# Changing a nanobody against an ABM domain-containing protein

The target was an ABM domain-containing protein from Gammaproteobacteria.

Target sequence: MIIVHGTFPIRSEVRDDAISLMREMVMASRSEHGCVSYEFYVGLTDPNTLLLFQEWESVEALQGHYETDHMEDFLKALPEVLDGEISTRRYEVCSSQDDELDEEDDLMAPPSTPERKDRIIH

Starting nanobody, numbered sequentially along the chain: QVQLQESGGGLVQPGGSLRLSCAASGSISEFTLVGWYRQAPGKQREPVAISFTDDSAWYAEPVKGRFTISRDNAQNKVYLQMNSLKPEDTAVYYCWLHDLLKADESWGQGTQVTVSS

Predicted starting complex, target first:
Amino acid sequence: MIIVHGTFPIRSEVRDDAISLMREMVMASRSEHGCVSYEFYVGLTDPNTLLLFQEWESVEALQGHYETDHMEDFLKALPEVLDGEISTRRYEVCSSQDDELDEEDDLMAPPSTPERKDRIIH
Amino acid sequence: QVQLQESGGGLVQPGGSLRLSCAASGSISEFTLVGWYRQAPGKQREPVAISFTDDSAWYAEPVKGRFTISRDNAQNKVYLQMNSLKPEDTAVYYCWLHDLLKADESWGQGTQVTVSS
Repeated sequence: MIIVHGTFPIRSEVRDDAISLMREMVMASRSEHGCVSYEFYVGLTDPNTLLLFQEWESVEALQGHYETDHMEDFLKALPEVLDGEISTRRYEVCSSQDDELDEEDDLMAPPSTPERKDRIIH
Repeated sequence: QVQLQESGGGLVQPGGSLRLSCAASGSISEFTLVGWYRQAPGKQREPVAISFTDDSAWYAEPVKGRFTISRDNAQNKVYLQMNSLKPEDTAVYYCWLHDLLKADESWGQGTQVTVSS
């Protein structure tokens, strides 16, 4: 599973336009194959800095996301609404154990989050 | 992380032209946004031109029609053709890459462009 998050500083005078753009992006992205979650959040201490948090089943799903028409539309609209530089970071979420295990069957009862018991075998 | 090195800056008269180049130490792909930013003395760094993943481009209003961004993914190079230069274009110009897939960005060290008679 791939996690990506990033911060988007928004110009206050076009905040409503930026929120509308981002809402459309959320709705379109959630319908993509392999999208686990996708949402923008408003900062409590800086309501003009938005956090994008997204989860994808695989790198291939994330790659498909960047090939969509709605991603192109979003990227092209961003320079008009930003008030600074975007900052992004990617994480790959792995089991500490590898293994194996039975592993092509992970789908039968996936843990609800990474906090589910690790397969620590010592 | 990709390392970036700008070149092609210098002193030029108003109305003149310069071509900035940016060499990347790693691959530029179809998932890479590339761009040029500039910072004039006492001002915040601002975007000048951005080349999107489909090779279309965005330009800031003050440079539309005068500046052209281009990219050569095979050679890992980004260019900025600057025509009809004005004193207001005087700034340090930075190359910028954003790898959308890796969620990673890189900045060059900057190259000075000075437009004066």

All structures and binding outcomes here were computed, and none was measured.

## D54N and L100Y

We began at D54 in CDR2, which formed a salt bridge with target K76 but lay near the similarly charged E72. L100 in CDR3 packed against target Y66 and L75, its backbone hydrogen-bonding to Y66. The candidate was predicted to bind far worse than the start. No reliable pose emerged; the lost charge or the larger ring might have been responsible.

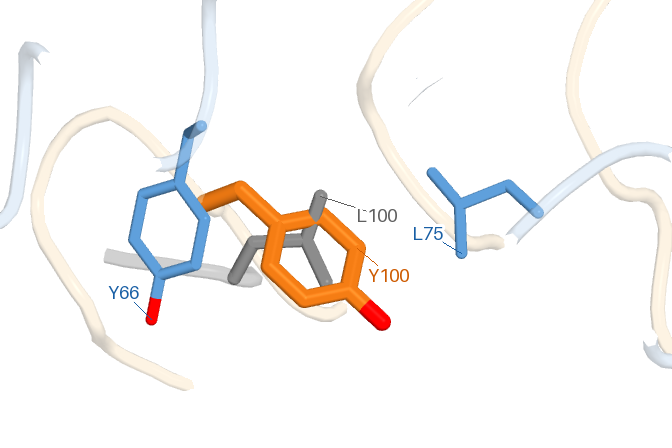
L100Y beside target Y66 and L75, with the old side chain gray, the new one orange and target residues blue. Only one of the repeated predictions is pictured each time, with dashes for its possible hydrogen bonds; some don't hold up in repeat predictions, and the text doesn't count them.

## F31L and L100F

F31 in CDR1 rested on the target's helical Q63, Y66 and E67, and L100 on Y66 and L75. Predicted binding was much weaker. The model found no convincing placement, and since phenylalanine lacks tyrosine's hydroxyl, ring bulk at 100 became a suspect.

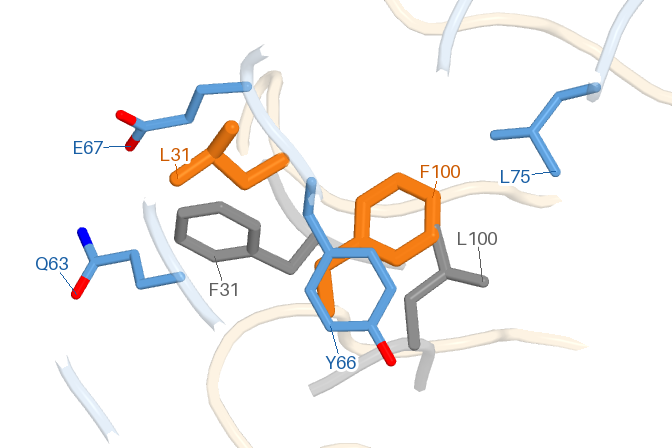
F31L and L100F with target Q63, Y66, E67 and L75.

## L100Y and L101Y

Beside L100 and its contacts with target Y66 and L75, L101 touched target L62 and Q63 and made a backbone hydrogen bond to R90. This pair ranked far worse, again without a dependable pose. Two rings may have crowded a surface suited to leucines.

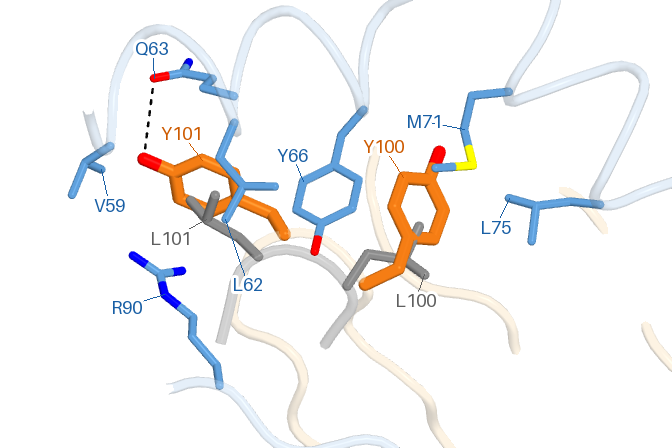
L100Y and L101Y near target L62, Q63, Y66, L75 and R90.

## W58G and K102R

W58 in CDR2 lay against target P79 and hydrogen-bonded to E80, while K102 in CDR3 only grazed target R90. The modelled interaction got stronger, making this the running best.

Neither new residue made much contact, but the pose shifted. Framework Y37 reached target E85, and P47 reached P79 and L82. D54 lost both its salt bridge and its unfavorable acidic neighbor, and F52 left target K76. Removing the bulky tryptophan perhaps let the nanobody resettle, although neither change was tested alone.

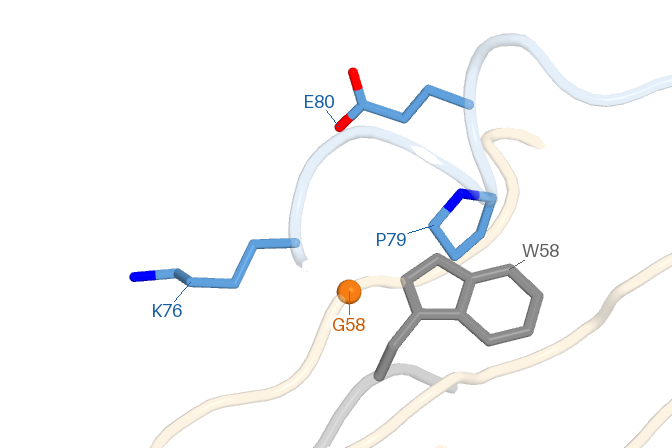
W58G with target K76, P79 and E80.

## S56V and H98L

S56 in CDR2 now touched and hydrogen-bonded to target E72; H98 in CDR3 did the same with T88, on a target strand. The candidate was predicted to bind better and became the running best. V56 packed against target E72 and K76, L98 stayed on T88, and P47 left P79. Nonpolar packing may have outweighed the lost hydrogen bonds, which water could also supply.

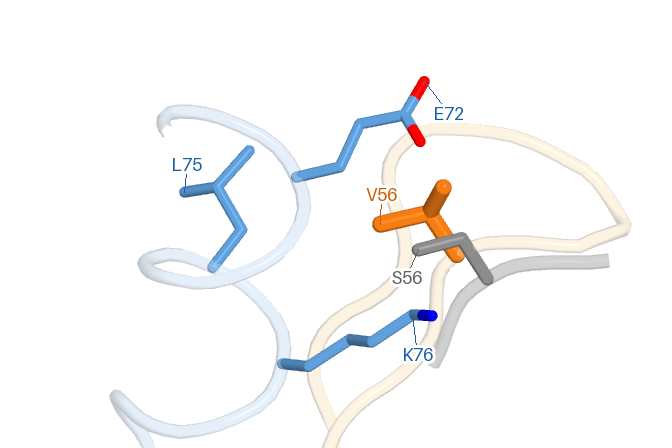
S56V with target E72, L75 and K76.

## F52L, A103S and E105D

F52 in CDR2 contacted target Y66 and L75. In CDR3, A103 lay along target T88, R89 and R90, and E105 brushed I86. Predicted binding was stronger, and all three changes entered the running best.

L52 retained target L75, while S103 and D105 kept their predecessors' contacts. V56 moved from target K76 to L75, L98 eased off T88, and E30 was no longer near target E67. Nonpolar cover around L75 and less charge repulsion plausibly helped, but no single change could be credited.

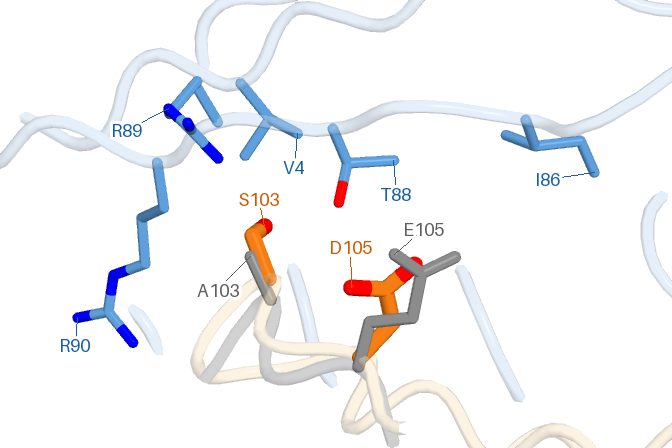
A103S and E105D near target I86, T88, R89 and R90.

## L33I and G58R

L33 in CDR1 packed against target L75, and G58 skimmed L75, K76 and P79. The modelled interaction got much weaker, with no trustworthy pose. Isoleucine's branching might have disturbed the packing, or arginine might have been repelled by target K76.

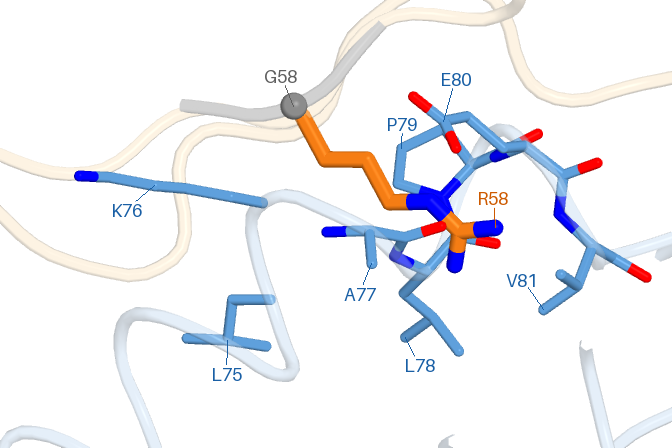
G58R near target L75, K76 and P79, with the variant laid onto the earlier design's pose.

## G58W, L100W and S103E

G58 hardly met the target, L100 held target Y66, and S103 followed the T88–R90 strand. This candidate ranked far worse and could not be placed reliably. Tryptophan had been accommodated at 58 in the start, so the recurring ring at 100 seemed the likelier culprit, though glutamate could also have contributed.

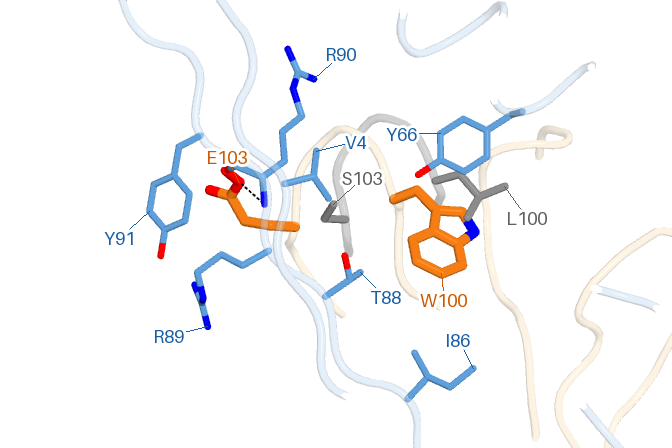
L100W and S103E near target Y66, T88, R89 and R90.

## L33G and S103Y

Here the starting contacts were L33 on target L75 and S103 on target T88, R89 and R90. Predicted binding was far weaker.

Y103 kept those strand contacts, reached target V4, and hydrogen-bonded to Y66 and, through the backbone, T88. Yet G33 had no stable contact, and L101 left target Y66. The additions apparently could not offset the lost hydrophobic packing.

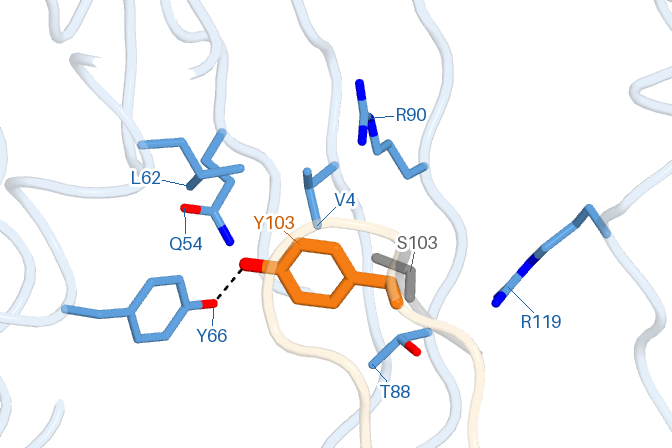
S103Y with target V4, Y66, T88 and R90.

## I50E and L98N

I50 in CDR2 rested on target P79, while L98 lightly touched target T88. The candidate was predicted to bind much worse. Its pose was unresolved, but burying a charge against nonpolar proline would probably have been costly.

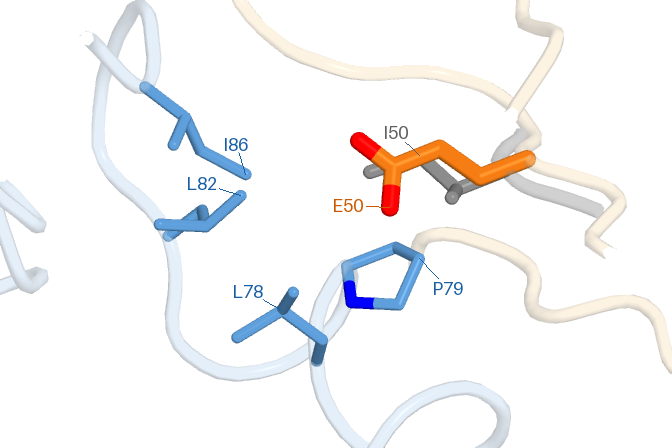
I50E near target L78, P79 and L82, with the variant laid onto the earlier design's pose.

## F31Y and A57T

F31 packed against target Q63 and Y66, and A57 in CDR2 grazed target K76. Predicted binding was about the same, so neither change was kept. Y31 added packing and a hydrogen bond with target E67, I50 reached L75 and L78, and T57 stayed peripheral. These extra contacts brought no clear benefit.

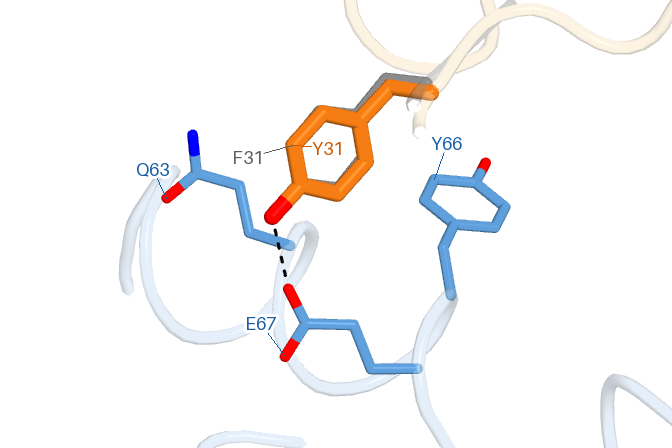
F31Y with target Q63, Y66 and E67.

## F31Y, T32N and A57T

F31, on target Q63 and Y66, and A57, near target K76, changed again, now alongside T32 in CDR1, which had no stable target contact. The candidate ranked worse than the running best.

Neither Y31 nor N32 held the target. V56 slid from target L75 to K76, L101 reached V59, and S103 hydrogen-bonded to T88. Only T32N distinguished this from the previous candidate, suggesting that it acted indirectly, perhaps by reshaping CDR1.

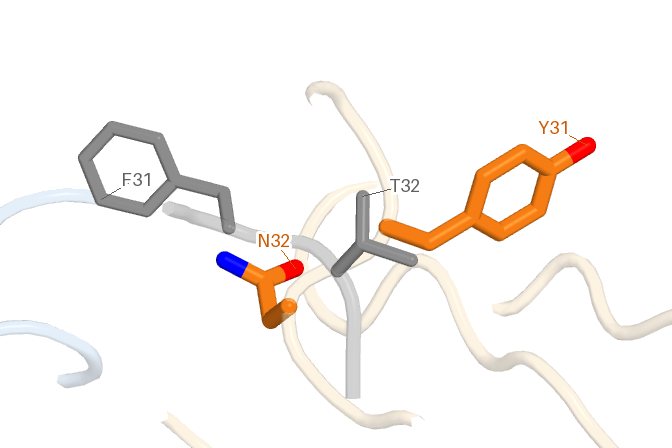
F31Y and T32N, with the old binder laid onto the new pose and no target residue close enough to draw.

## F31Y, L33R and L101S

F31 and L101 both contacted target Q63 and Y66, L101's backbone bonded to R90, and L33 covered L75. The modelled interaction became far weaker, without a credible pose. F31Y had been tolerated alongside A57T, so suspicion fell on replacing the leucines with polar side chains.

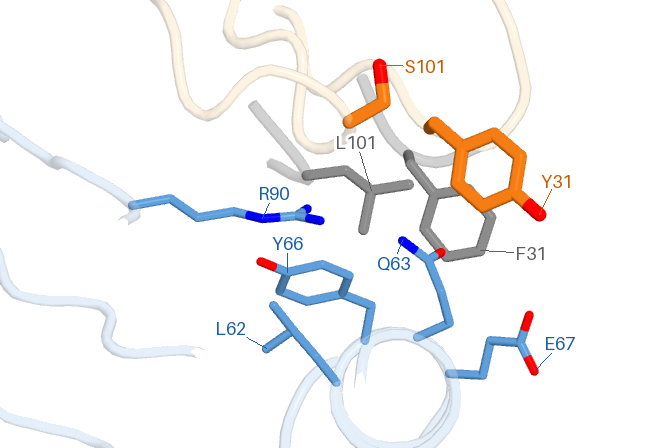
F31Y and L101S near target L62, Q63, Y66, E67 and R90.

## V56R and G58Q

V56 sat against target E72 and L75, with G58 just skirting L75, K76 and P79. Predicted binding was much weaker. No firm pose was found; although arginine could in principle pair with target E72, these long polar side chains may have disrupted the packing.

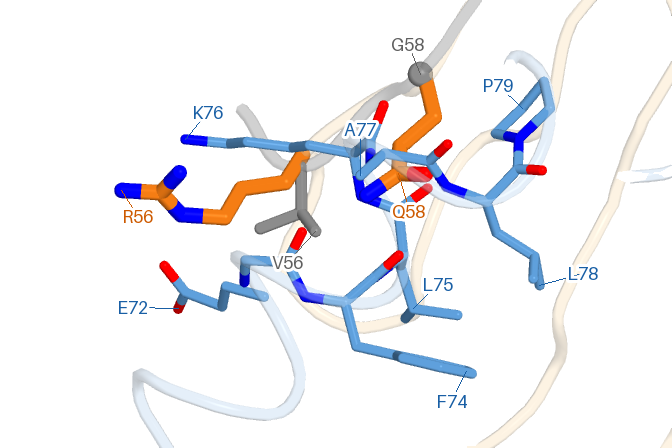
V56R and G58Q near target E72, L75, K76 and P79, with the variant laid onto the earlier design's pose.

## Y59N and L101E

Y59 in CDR2 brushed target K76, P79 and E80. L101 packed against target Q63 and Y66, with its backbone bond to R90. This pair was predicted to bind worse.

E101 kept the backbone bond and hydrogen-bonded to target Q63, but lost leucine's packing. N59 stayed peripheral, framework K64 stopped packing against target E80, and E30 approached E67 again. Those costs seemingly outweighed new contacts from L98 and S103 to the target strand.

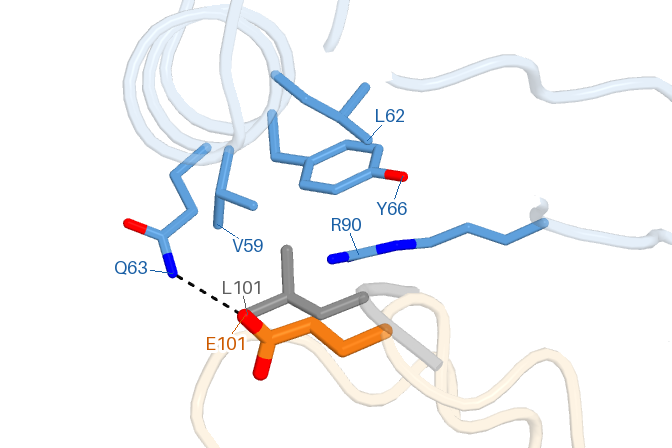
L101E near target Q63, Y66 and R90.

## G58F and L100Y

G58 made only glancing contact around target K76, while L100 packed against and backbone-bonded to target Y66. The candidate ranked far worse, with no reliable placement. That matched the other rings at 100, though phenylalanine at 58 could have shared responsibility.

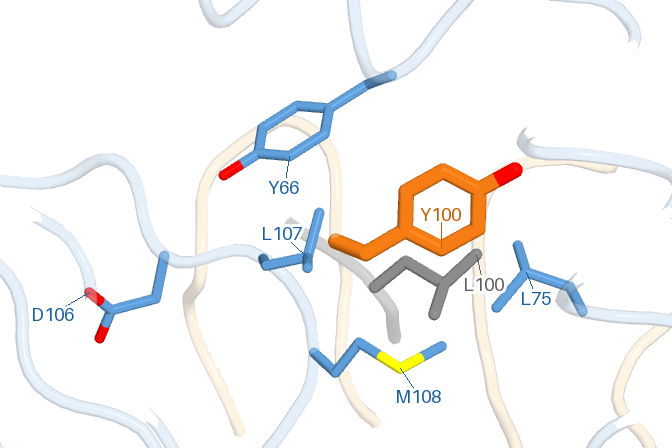
L100Y near target Y66 and L75.

## The resulting design

The overall best carried F52L, S56V, W58G, H98L, K102R, A103S and E105D. It was predicted to bind far better than the start, with a confidently modelled interface.

Final sequence: QVQLQESGGGLVQPGGSLRLSCAASGSISEFTLVGWYRQAPGKQREPVAISLTDDVAGYAEPVKGRFTISRDNAQNKVYLQMNSLKPEDTAVYYCWLLDLLRSDDSWGQGTQVTVSS

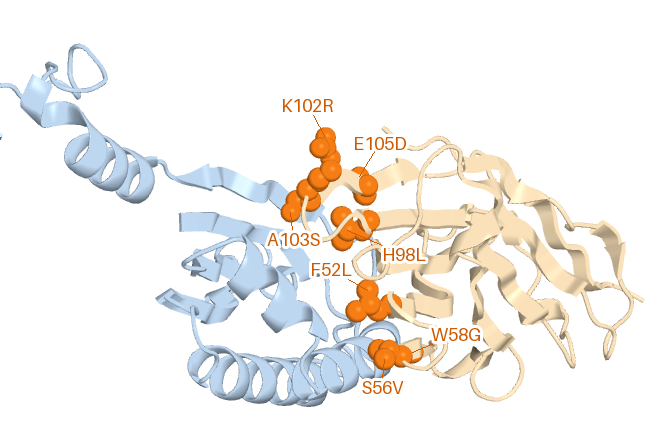
The final complex, with the target pale blue, the binder pale orange and side chains that differ from the start as orange spheres.

## What this target wants

The predictions favored compact nonpolar side chains against the target's helices: binder L33, L52 and V56 around L75, I50 on P79, and F31, L100 and L101 around Y66, with tyrosine also tolerated at 31. Backbone hydrogen bonds tied L100 to target Y66 and L101 to R90, while small S103 lay along the T88–R90 strand. In the framework, R45 and K64 formed salt bridges with target E85 and E80, Y37 and W107 packed against E85, and P47 against L82.

The predictions also favored keeping glycine at 58 and threonine at 32. They argued against rings at 100, replacing L33, charges at 50 or 56, and polar side chains at 101, though each of those warnings came from combined changes.